The binder covers a patch of the Paenibacillus protein YokH made of a short helical stretch, nearby strands and several loops. Nonpolar and aromatic side chains share this surface with charges of both signs. The binder is a 64-residue minibinder that presents mainly its second and third helices.

Target sequence: MLSLVKNAINGLKKKLEISNDYLYLQDREGNVERYVCKFARPVGDGEIERFIASVGQKIPLDYLDFLKISNGCSLFNHEIYGGENTLFPLDQVEYLYTSVNRSRGYLEIAYISDDTVVIDCNSYSKGEKNYLFVGNSTSSFEDFKSLGCNFETWLYRFITTNGSKYWNW

Starting binder sequence: VEELERRMEAFIERSGEIDDPEEFRDFLAAEVETFTDPDDRRLVRHLAYLLRDARIEAALAARR

The two are predicted to dock like this:
Amino acid sequence: MLSLVKNAINGLKKKLEISNDYLYLQDREGNVERYVCKFARPVGDGEIERFIASVGQKIPLDYLDFLKISNGCSLFNHEIYGGENTLFPLDQVEYLYTSVNRSRGYLEIAYISDDTVVIDCNSYSKGEKNYLFVGNSTSSFEDFKSLGCNFETWLYRFITTNGSKYWNW
Amino acid sequence: VEELERRMEAFIERSGEIDDPEEFRDFLAAEVETFTDPDDRRLVRHLAYLLRDARIEAALAARR
């Protein structure tokens, strides 16, 4: 059985291929505009091993599956005006954890238009399946709200809703 | 508008005086909270993101 991560990304890549590497998305006013997604090279096994050793935490396997497909990505950003929907590359995740956030047990993995998405490593290490949290980029991680899901479910929902911040619905 | 711009310029200058990444992060978060108007706060939060992103990029570039 393919993972939700692989299914979501493959489906998105097929949609991009059909439309010549664009997504034509409708806004609230009925305008249709072009959006882009960018992917990166897969992260190698050695890089993942060094990352795990550097952060010293159990890392969710579904998140690692994403990195093995793409070292971060940008999703659903306007062709002309850009945007701020980014899943961070591994070196940025590591830097944020070890140097900026100083190993507080939260992996900052994405910025989605004013929202920060984190993995709560403590929840994951206890076997909790709903280890993904979201909050304002300037708020304390301890005040973040549960997304009520794991990484692959969040990514699947975000992609299949064409980049909607569905957690605000 | 002039007051917001003046506060944003001061914010940028003060952020430039902080070298430690954790102190920088904490300063940005605290400064955003001093803006009470929701539209102003949203704009300043975006500025904080850009300042932080620029620092992260510089730090990663230096490590490469």

At the outset, binder helix 3 runs past the target's Asp91, Gln92, Tyr95, Leu96, Glu108, Tyr111, Glu84 and Asp114. Helix 2 faces the target's Val100, Arg102 and Thr138. Every change is made in the binder, and each mutant is built on and compared with the best design so far. All structures and binding effects here come from computation, not from experiment.

## Mutant 1

What does Asp20Glu + Arg64Trp do to two loop positions?

Result: The mutant is predicted to bind worse. Asp20 forms a salt bridge with the target's Arg102, and Arg64 with its Asp91. Glutamate keeps its charge, whereas tryptophan cannot make an ion pair, a possible cause. The mutant cannot be placed reliably on the target, so its contacts are unknown.

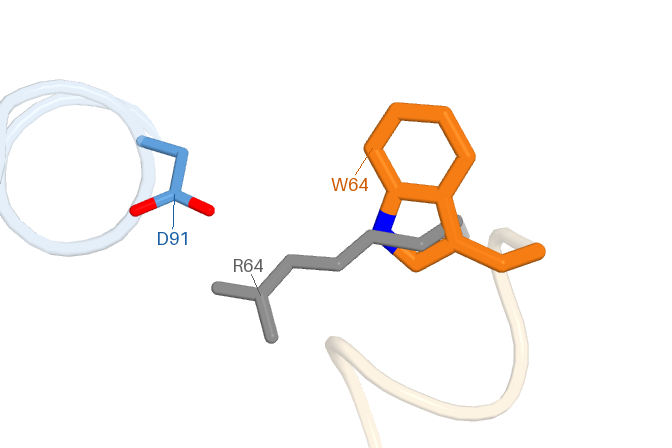
Arg64Trp overlaid on the earlier pose near Asp91, with the old side chain gray, the new one orange and target residues blue. In every panel, a dashed line is a polar contact in that particular model; the text follows the consensus of the predictions, so the two can differ.

## Mutant 2

How does helix 3 take Arg45Pro + Arg52Phe?

Result: The pair is computed to be strongly unfavorable. Arg45 pairs with the target's Asp114 and hydrogen-bonds to its Asn136, while Arg52 pairs with its Glu108. Both positive charges go, and proline may also disturb the helix. No dependable model of the complex emerges.

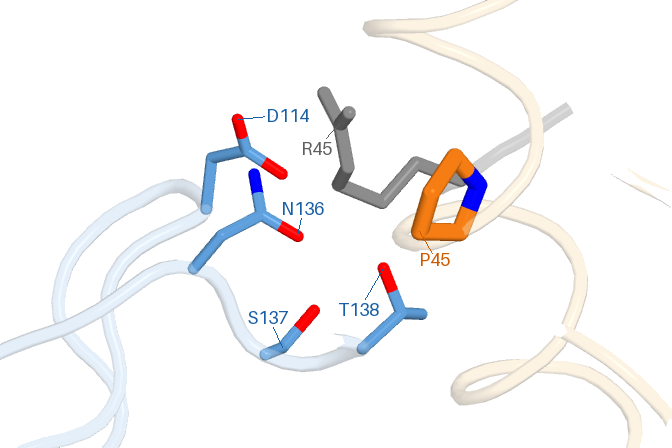
Arg45Pro overlaid on the earlier pose, with target Asp114, Asn136, Ser137 and Thr138.

## Mutant 3

What follows from Glu22Arg + Leu50Gly + Leu60His?

Result: This mutant scores far below the best design so far. Its placement is uncertain, but each change has a plausible cost. Arginine at 22 would face like charges in the target's Arg102 and Arg104. Glycine may loosen helix 3, and histidine replaces a leucine nestled against the target's Asp91, Gln92 and Tyr95.

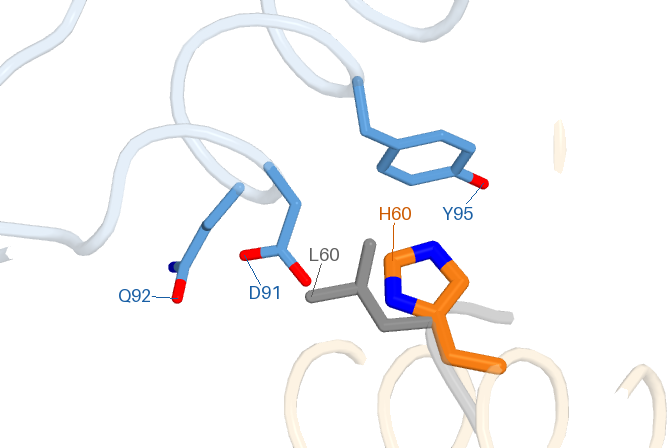
Leu60His overlaid on the earlier pose, with target Asp91, Gln92 and Tyr95.

## Mutant 4

What is the effect of Ala29Leu + Arg52Ala + Ile56Tyr?

Result: It is predicted to diminish binding sharply, leaving the binder's position unresolved. Ala29 touches the target's Thr138, and Ile56 rests against its Gln92, Tyr95 and Leu96. A tyrosine may be too bulky at 56, and alanine at 52 gives up the salt bridge to target Glu108.

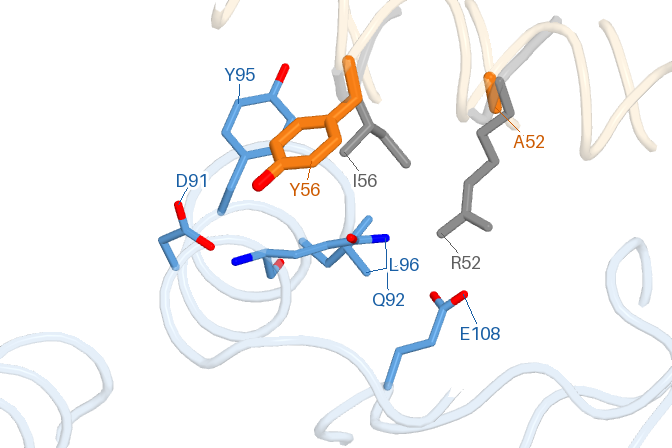
Ile56Tyr and Arg52Ala overlaid on the earlier pose, with target Gln92, Tyr95, Leu96 and Glu108.

## Mutant 5

How does Arg45Asn + Tyr49Gly fare in helix 3?

Result: It comes out behind in the prediction. Asparagine lacks the charge that Arg45 offers the target's Asp114, and glycine removes the ring lying against its Glu84 and Tyr111. Either could matter, and the modelled complex is too uncertain to say more.

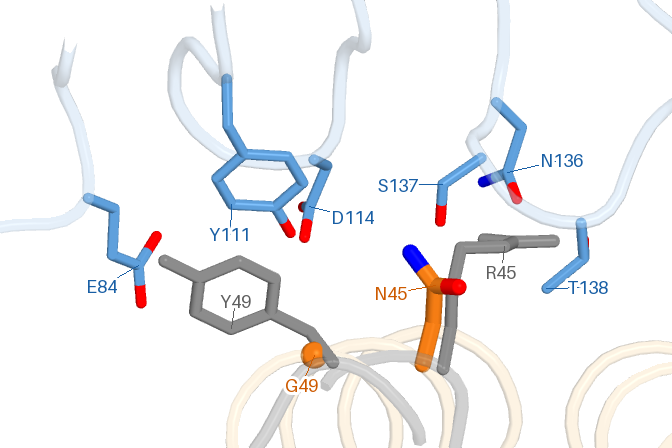
Arg45Asn and Tyr49Gly, with target Glu84, Tyr111, Asp114 and Asn136.

## Mutant 6

What about Ala29Gln + Glu57Ala, one change in each contacting helix?

Result: Predicted binding is essentially unchanged, and the starting design stays. Where alanine simply touches the target's Thr138, Gln29 hydrogen-bonds to its backbone and to target Ser140, and also meets Ser139. Position 57 loses only a glancing contact with target Gln92. Extra hydrogen bonds may merely replace those these groups make with water.

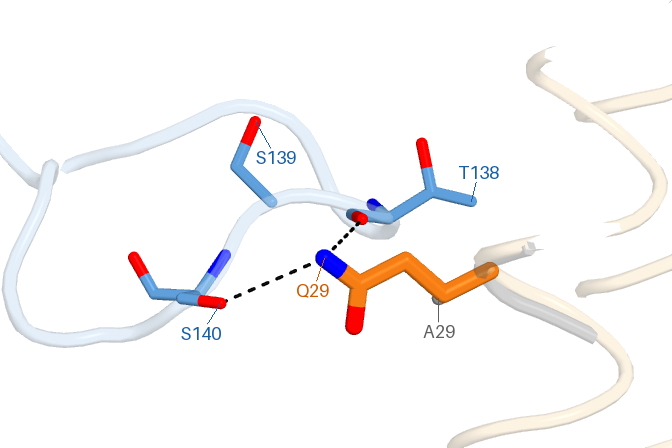
Ala29Gln, with target Thr138, Ser139 and Ser140.

## Mutant 7

What does Leu60Phe do on its own, late in helix 3?

Result: The mutant is predicted to bind much worse. Leu60 fits against the target's Asp91, Gln92 and Tyr95, and with phenylalanine no reliable arrangement is found. Both side chains are nonpolar, so size and shape probably matter here.

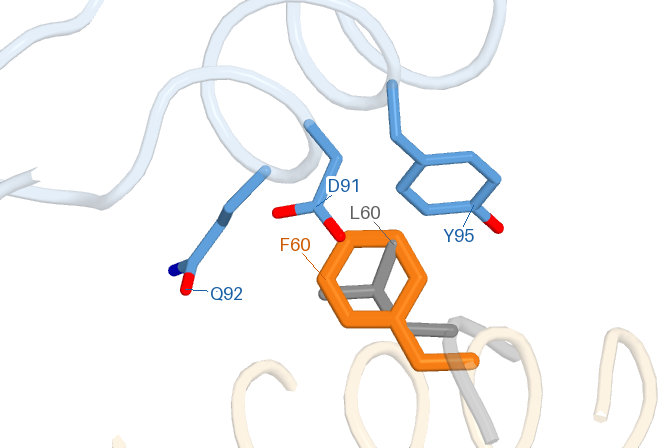
Leu60Phe, with target Asp91, Gln92 and Tyr95.

## Mutant 8

Where does Glu22Asn + Leu60Ser + Arg63Lys leave the design?

Result: It falls far behind in the prediction, with no trustworthy placement. Asparagine removes the charge facing the target's Arg102 and Arg104, and lysine may not reproduce Arg63's contacts with target Tyr95 and Ser99. Serine gives up most of Leu60's nonpolar surface, a likely cost though not an isolated one.

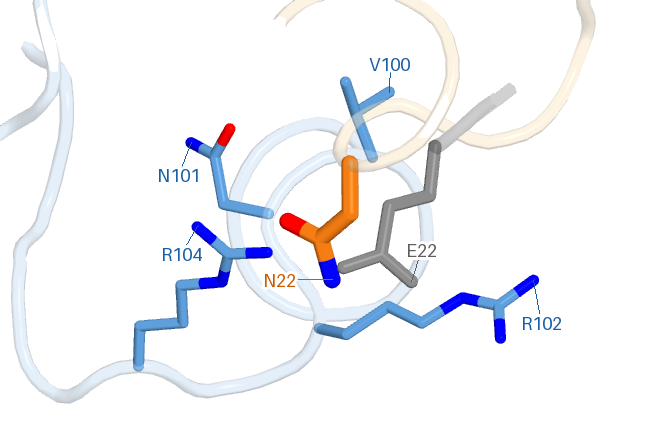
Glu22Asn overlaid on the earlier pose, with target Val100, Asn101, Arg102 and Arg104.

## Mutant 9

What happens with Tyr49His + Asp53Glu, a helical turn apart?

Result: The mutant is predicted to bind much better and becomes the best design so far. His49 keeps the contact with the target's Tyr111 but drops the one with its Glu84, and binder Arg45 now lies snugly against target Asp114. Neither residue at 53 holds a lasting target contact. The smaller ring may fit more easily, or glutamate may steady the helix better than aspartate; the two are not tested apart.

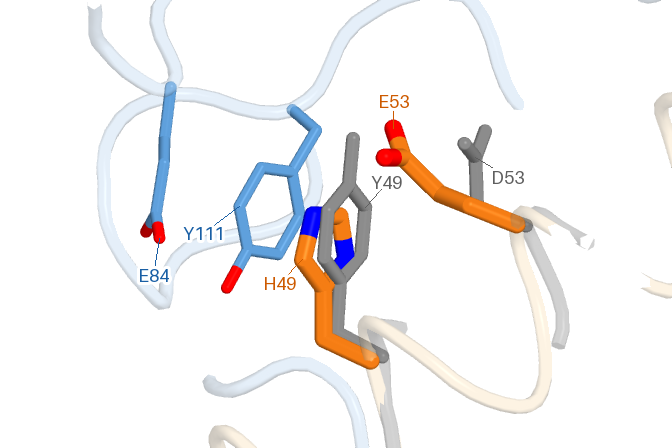
Tyr49His and Asp53Glu, with target Glu84 and Tyr111.

## Mutant 10

How does Glu22Val, early in helix 2, compare?

Result: It is predicted to boost binding and is carried forward. Valine gives up the salt bridge with the target's Arg102 but still rests against that residue and adds contact with target Val100. Binder Asp26 now pairs with Arg102, and Arg25 settles against target Asn101, while Pro21 eases off Val100. The gain plausibly comes from adding nonpolar contact while a neighbor takes over the ion pair.

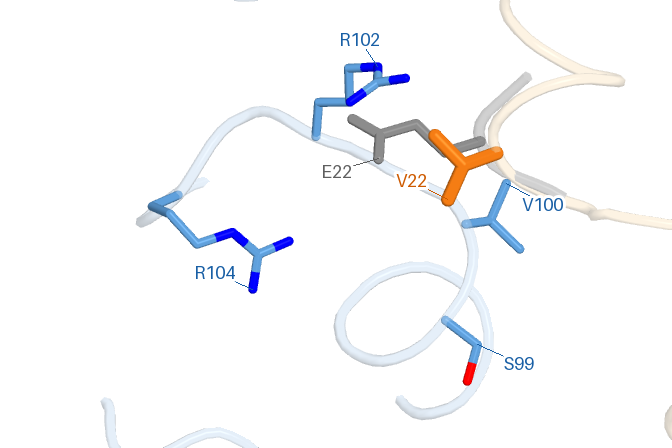
Glu22Val, with target Ser99, Val100, Arg102 and Arg104.

## Mutant 11

What comes of Ile56Thr + Ala59Gly in helix 3?

Result: The mutant scores well below the best design so far. Thr56 keeps the target's Gln92 and Tyr95 but loses its Leu96, and Gly59 only grazes Tyr95. The binder shifts: Val22 leaves target Arg102, and Arg25 loses target Val100 and its hydrogen bond to Asn101. Thinner packing under helix 3 may unsettle helix 2 as well.

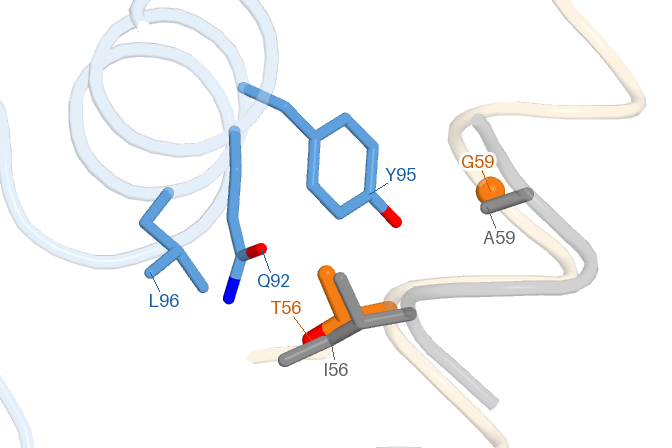
Ile56Thr and Ala59Gly, with target Gln92, Tyr95 and Leu96.

## Mutant 12

What does Leu60Gln do alone?

Result: This change is computed to be highly unfavorable, and the binder can no longer be positioned with confidence. Glutamine is near leucine in size but polar. Together with the phenylalanine result, this suggests that the spot beside the target's Gln92 and Tyr95 needs both leucine's shape and its nonpolar character.

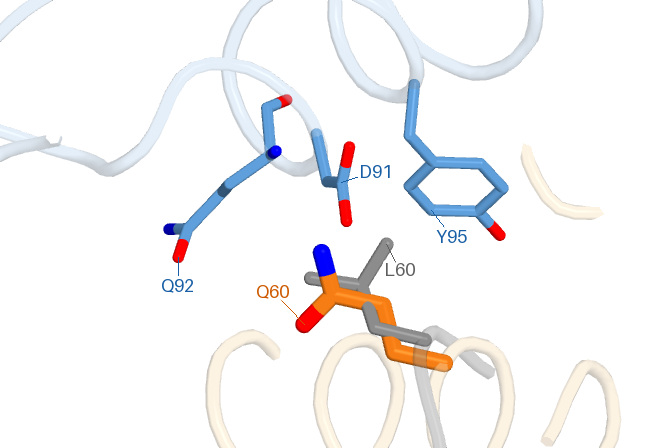
Leu60Gln, with target Asp91, Gln92 and Tyr95.

## Mutant 13

How does Ala29Val + Arg52Ala + Arg64Phe perform?

Result: Much weaker binding is predicted, without a dependable structure. Valine adds bulk beside the target's Thr138. The other changes remove Arg52's links to target Asn101 and Glu108 and Arg64's salt bridge to target Asp91. Losing two ion pairs is a plausible explanation.

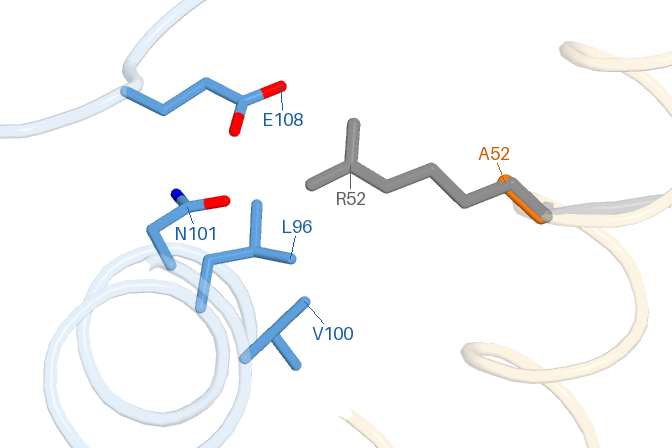
Arg52Ala overlaid on the earlier pose, with target Leu96, Val100, Asn101 and Glu108.

## Mutant 14

What do Pro21Leu + Val32Arg bring to helix 2?

Result: Together they come out far behind in the prediction. Leu21 makes fuller contact than proline with the target's Tyr95 and Val100. Arg32 trades packing against target Thr138 for a hydrogen bond to Ser137, and binder Glu53 gains one to target Gln92. However, binder Val22 and Arg25 both lose Val100, and Arg25 loses its bond to target Asn101. The new contacts seem to come at the expense of more useful ones.

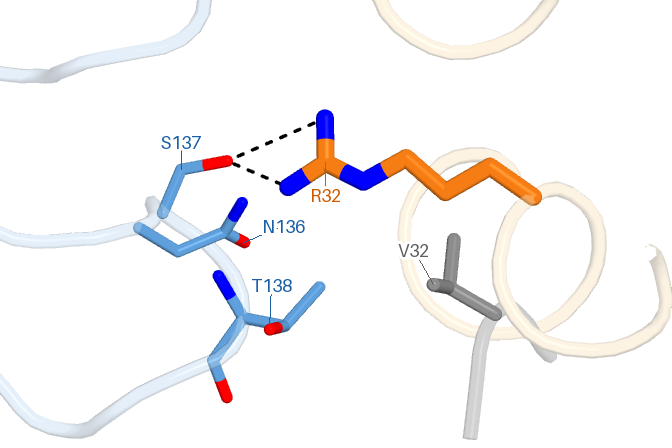
Val32Arg, with target Asn136, Ser137 and Thr138.

## Mutant 15

What is the outcome of Arg25Trp + Ala29Lys + Ala59Gly?

Result: The mutant scores above the best design so far and replaces it. Trp25 gives up arginine's contacts with the target's Asn101 but spans its Val100, Ser137 and Thr138. Lys29 keeps the contact with Thr138. Gly59 only brushes target Tyr95, which binder Ile56 also leaves. The broad indole ring is an appealing explanation, though no mutant isolates it. Since Ala59Gly also appears in mutant 11, its own effect is unclear.

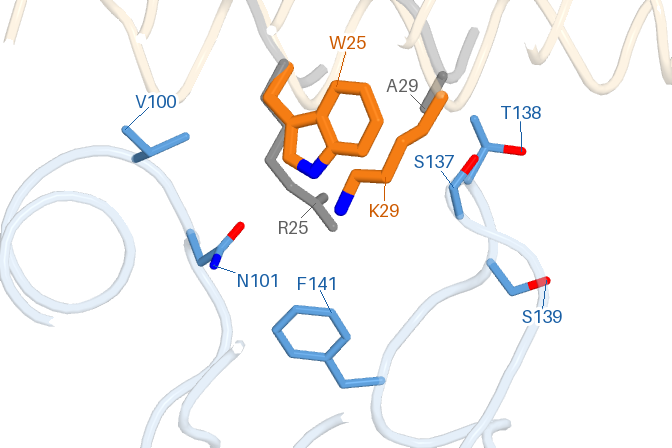
Arg25Trp and Ala29Lys, with target Val100, Asn101, Ser137 and Thr138.

## Mutant 16

How does helix 3 respond to Leu50Phe + Gly59Ser?

Result: The pair is predicted to diminish binding greatly. Ser59 hydrogen-bonds to the target's Tyr95, binder Ile56 regains that ring, and Glu53 bonds to target Gln92. Meanwhile Phe50 loses leucine's faint contact with target Glu84, His46 loses its hydrogen bond to Glu84, and Trp25 leaves target Ser137. This mix of gains and losses does not clearly explain so large a drop.

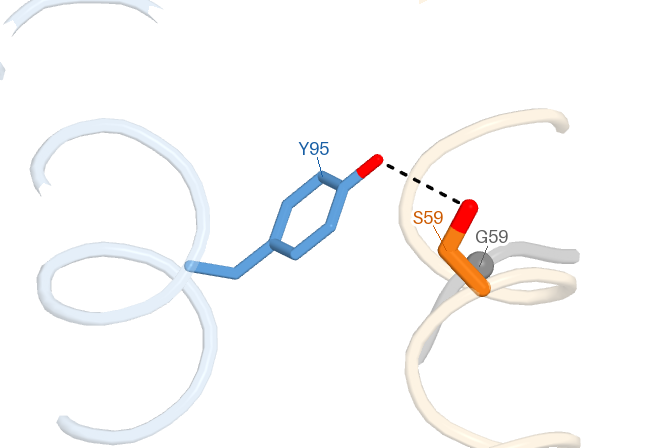
Gly59Ser, with target Tyr95.

## Mutant 17

What does Val44Ala + His46Arg + Ile56Thr produce?

Result: The mutant is predicted to bind far worse. Position 44 stays out of the interface, and Arg46 replaces histidine's hydrogen bond and packing with a salt bridge to the target's Glu84. Thr56 touches target Tyr95 but, as in mutant 11, loses Leu96. The salt bridges from binder Asp26 to target Arg102 and from binder Arg45 to target Asp114 also vanish. One new ion pair apparently cannot offset these losses.

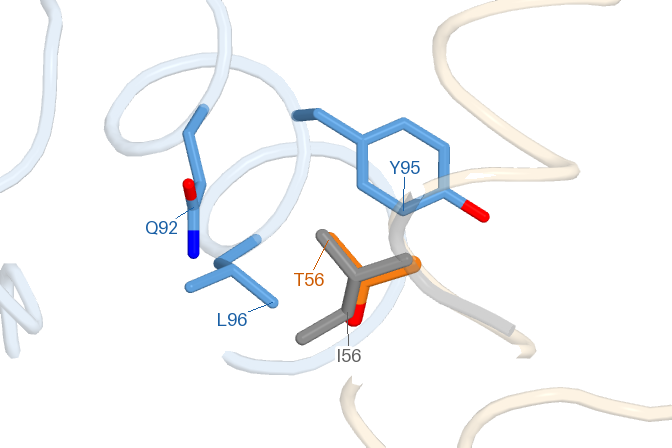
Ile56Thr, with target Gln92, Tyr95 and Leu96.

## Mutant 18

What does Pro21Arg do at the start of helix 2?

Result: It scores far below the best design so far and yields no reliable complex. Pro21 now sits against the target's Val100, and proline suits the first turn of a helix. As leucine here also accompanied a large drop, a compact, rigid residue may be preferred.

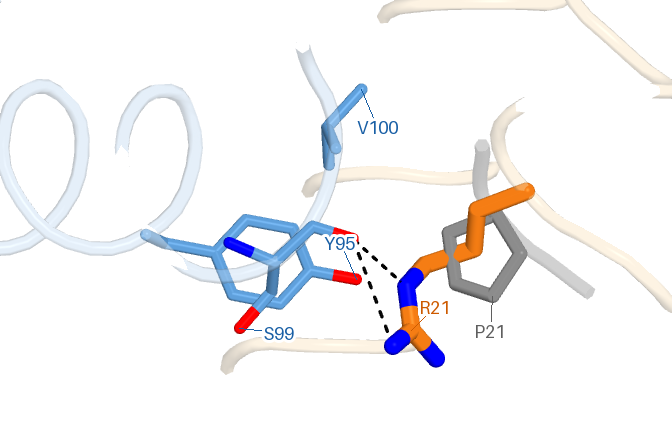
Pro21Arg overlaid on the earlier pose, with target Tyr95, Ser99 and Val100.

## Mutant 19

What follows from Val22Glu + Phe24Leu + Lys29Gln in helix 2?

Result: The combination is computed to be very unfavorable. Glu22 keeps the target's Val100 and restores a salt bridge to its Arg102, while Gln29 hydrogen-bonds to the backbone of target Thr138 and Ser139. Binder Ile56 regains target Tyr95, but Val32 loses Thr138 and Arg45 loses target Asp114. Reversing the earlier gain at 22 may contribute. Position 24 has no consistent target contact, so any effect there probably acts through the binder's fold.

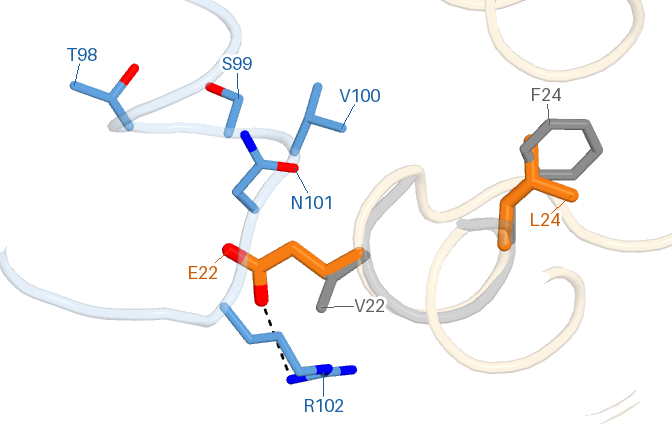
Val22Glu and Phe24Leu, with target Ser99, Val100, Asn101 and Arg102.

## The resulting design

Mutant 15 is the best overall and is predicted to bind much better than the start, with a confidently modelled interface. It carries Glu22Val + Arg25Trp + Ala29Lys + Tyr49His + Asp53Glu + Ala59Gly.

Final binder sequence: VEELERRMEAFIERSGEIDDPVEFWDFLKAEVETFTDPDDRRLVRHLAHLLREARIEAGLAARR

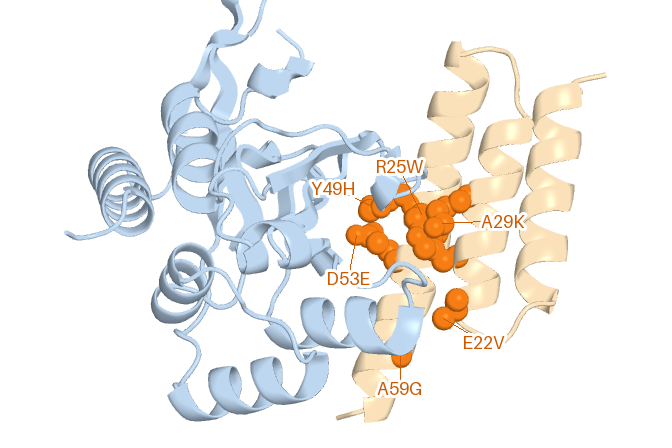
The whole final complex, with the target pale blue, the binder pale orange and side chains that differ from the start as orange spheres.

## What this target wants

The predictions favor nonpolar contact along the target's helical stretch. Binder Leu60 belongs against Gln92 and Tyr95, and Ile56 beside Leu96. On helix 2, Pro21, Val22 and Trp25 gather around target Val100, while Trp25, Lys29 and Val32 meet target Thr138. Single changes support Leu60, Pro21 and Val22; the other preferences rest on combined changes or modelled contacts.

Around this packing, the favored design matches charges: binder Arg45 with target Asp114, Arg52 with Glu108, Arg64 with Asp91, and Asp26 with Arg102. It also places binder His46 at target Glu84 and His49 at target Tyr111, the latter accompanied by binder Glu53.

The predictions argue against aromatic or polar replacements for Leu60, threonine or tyrosine at 56, larger residues at 21, and removing the arginines that face the target's acids. They give little reason to add hydrogen bonds or salt bridges when existing packing and ion pairs are lost in exchange.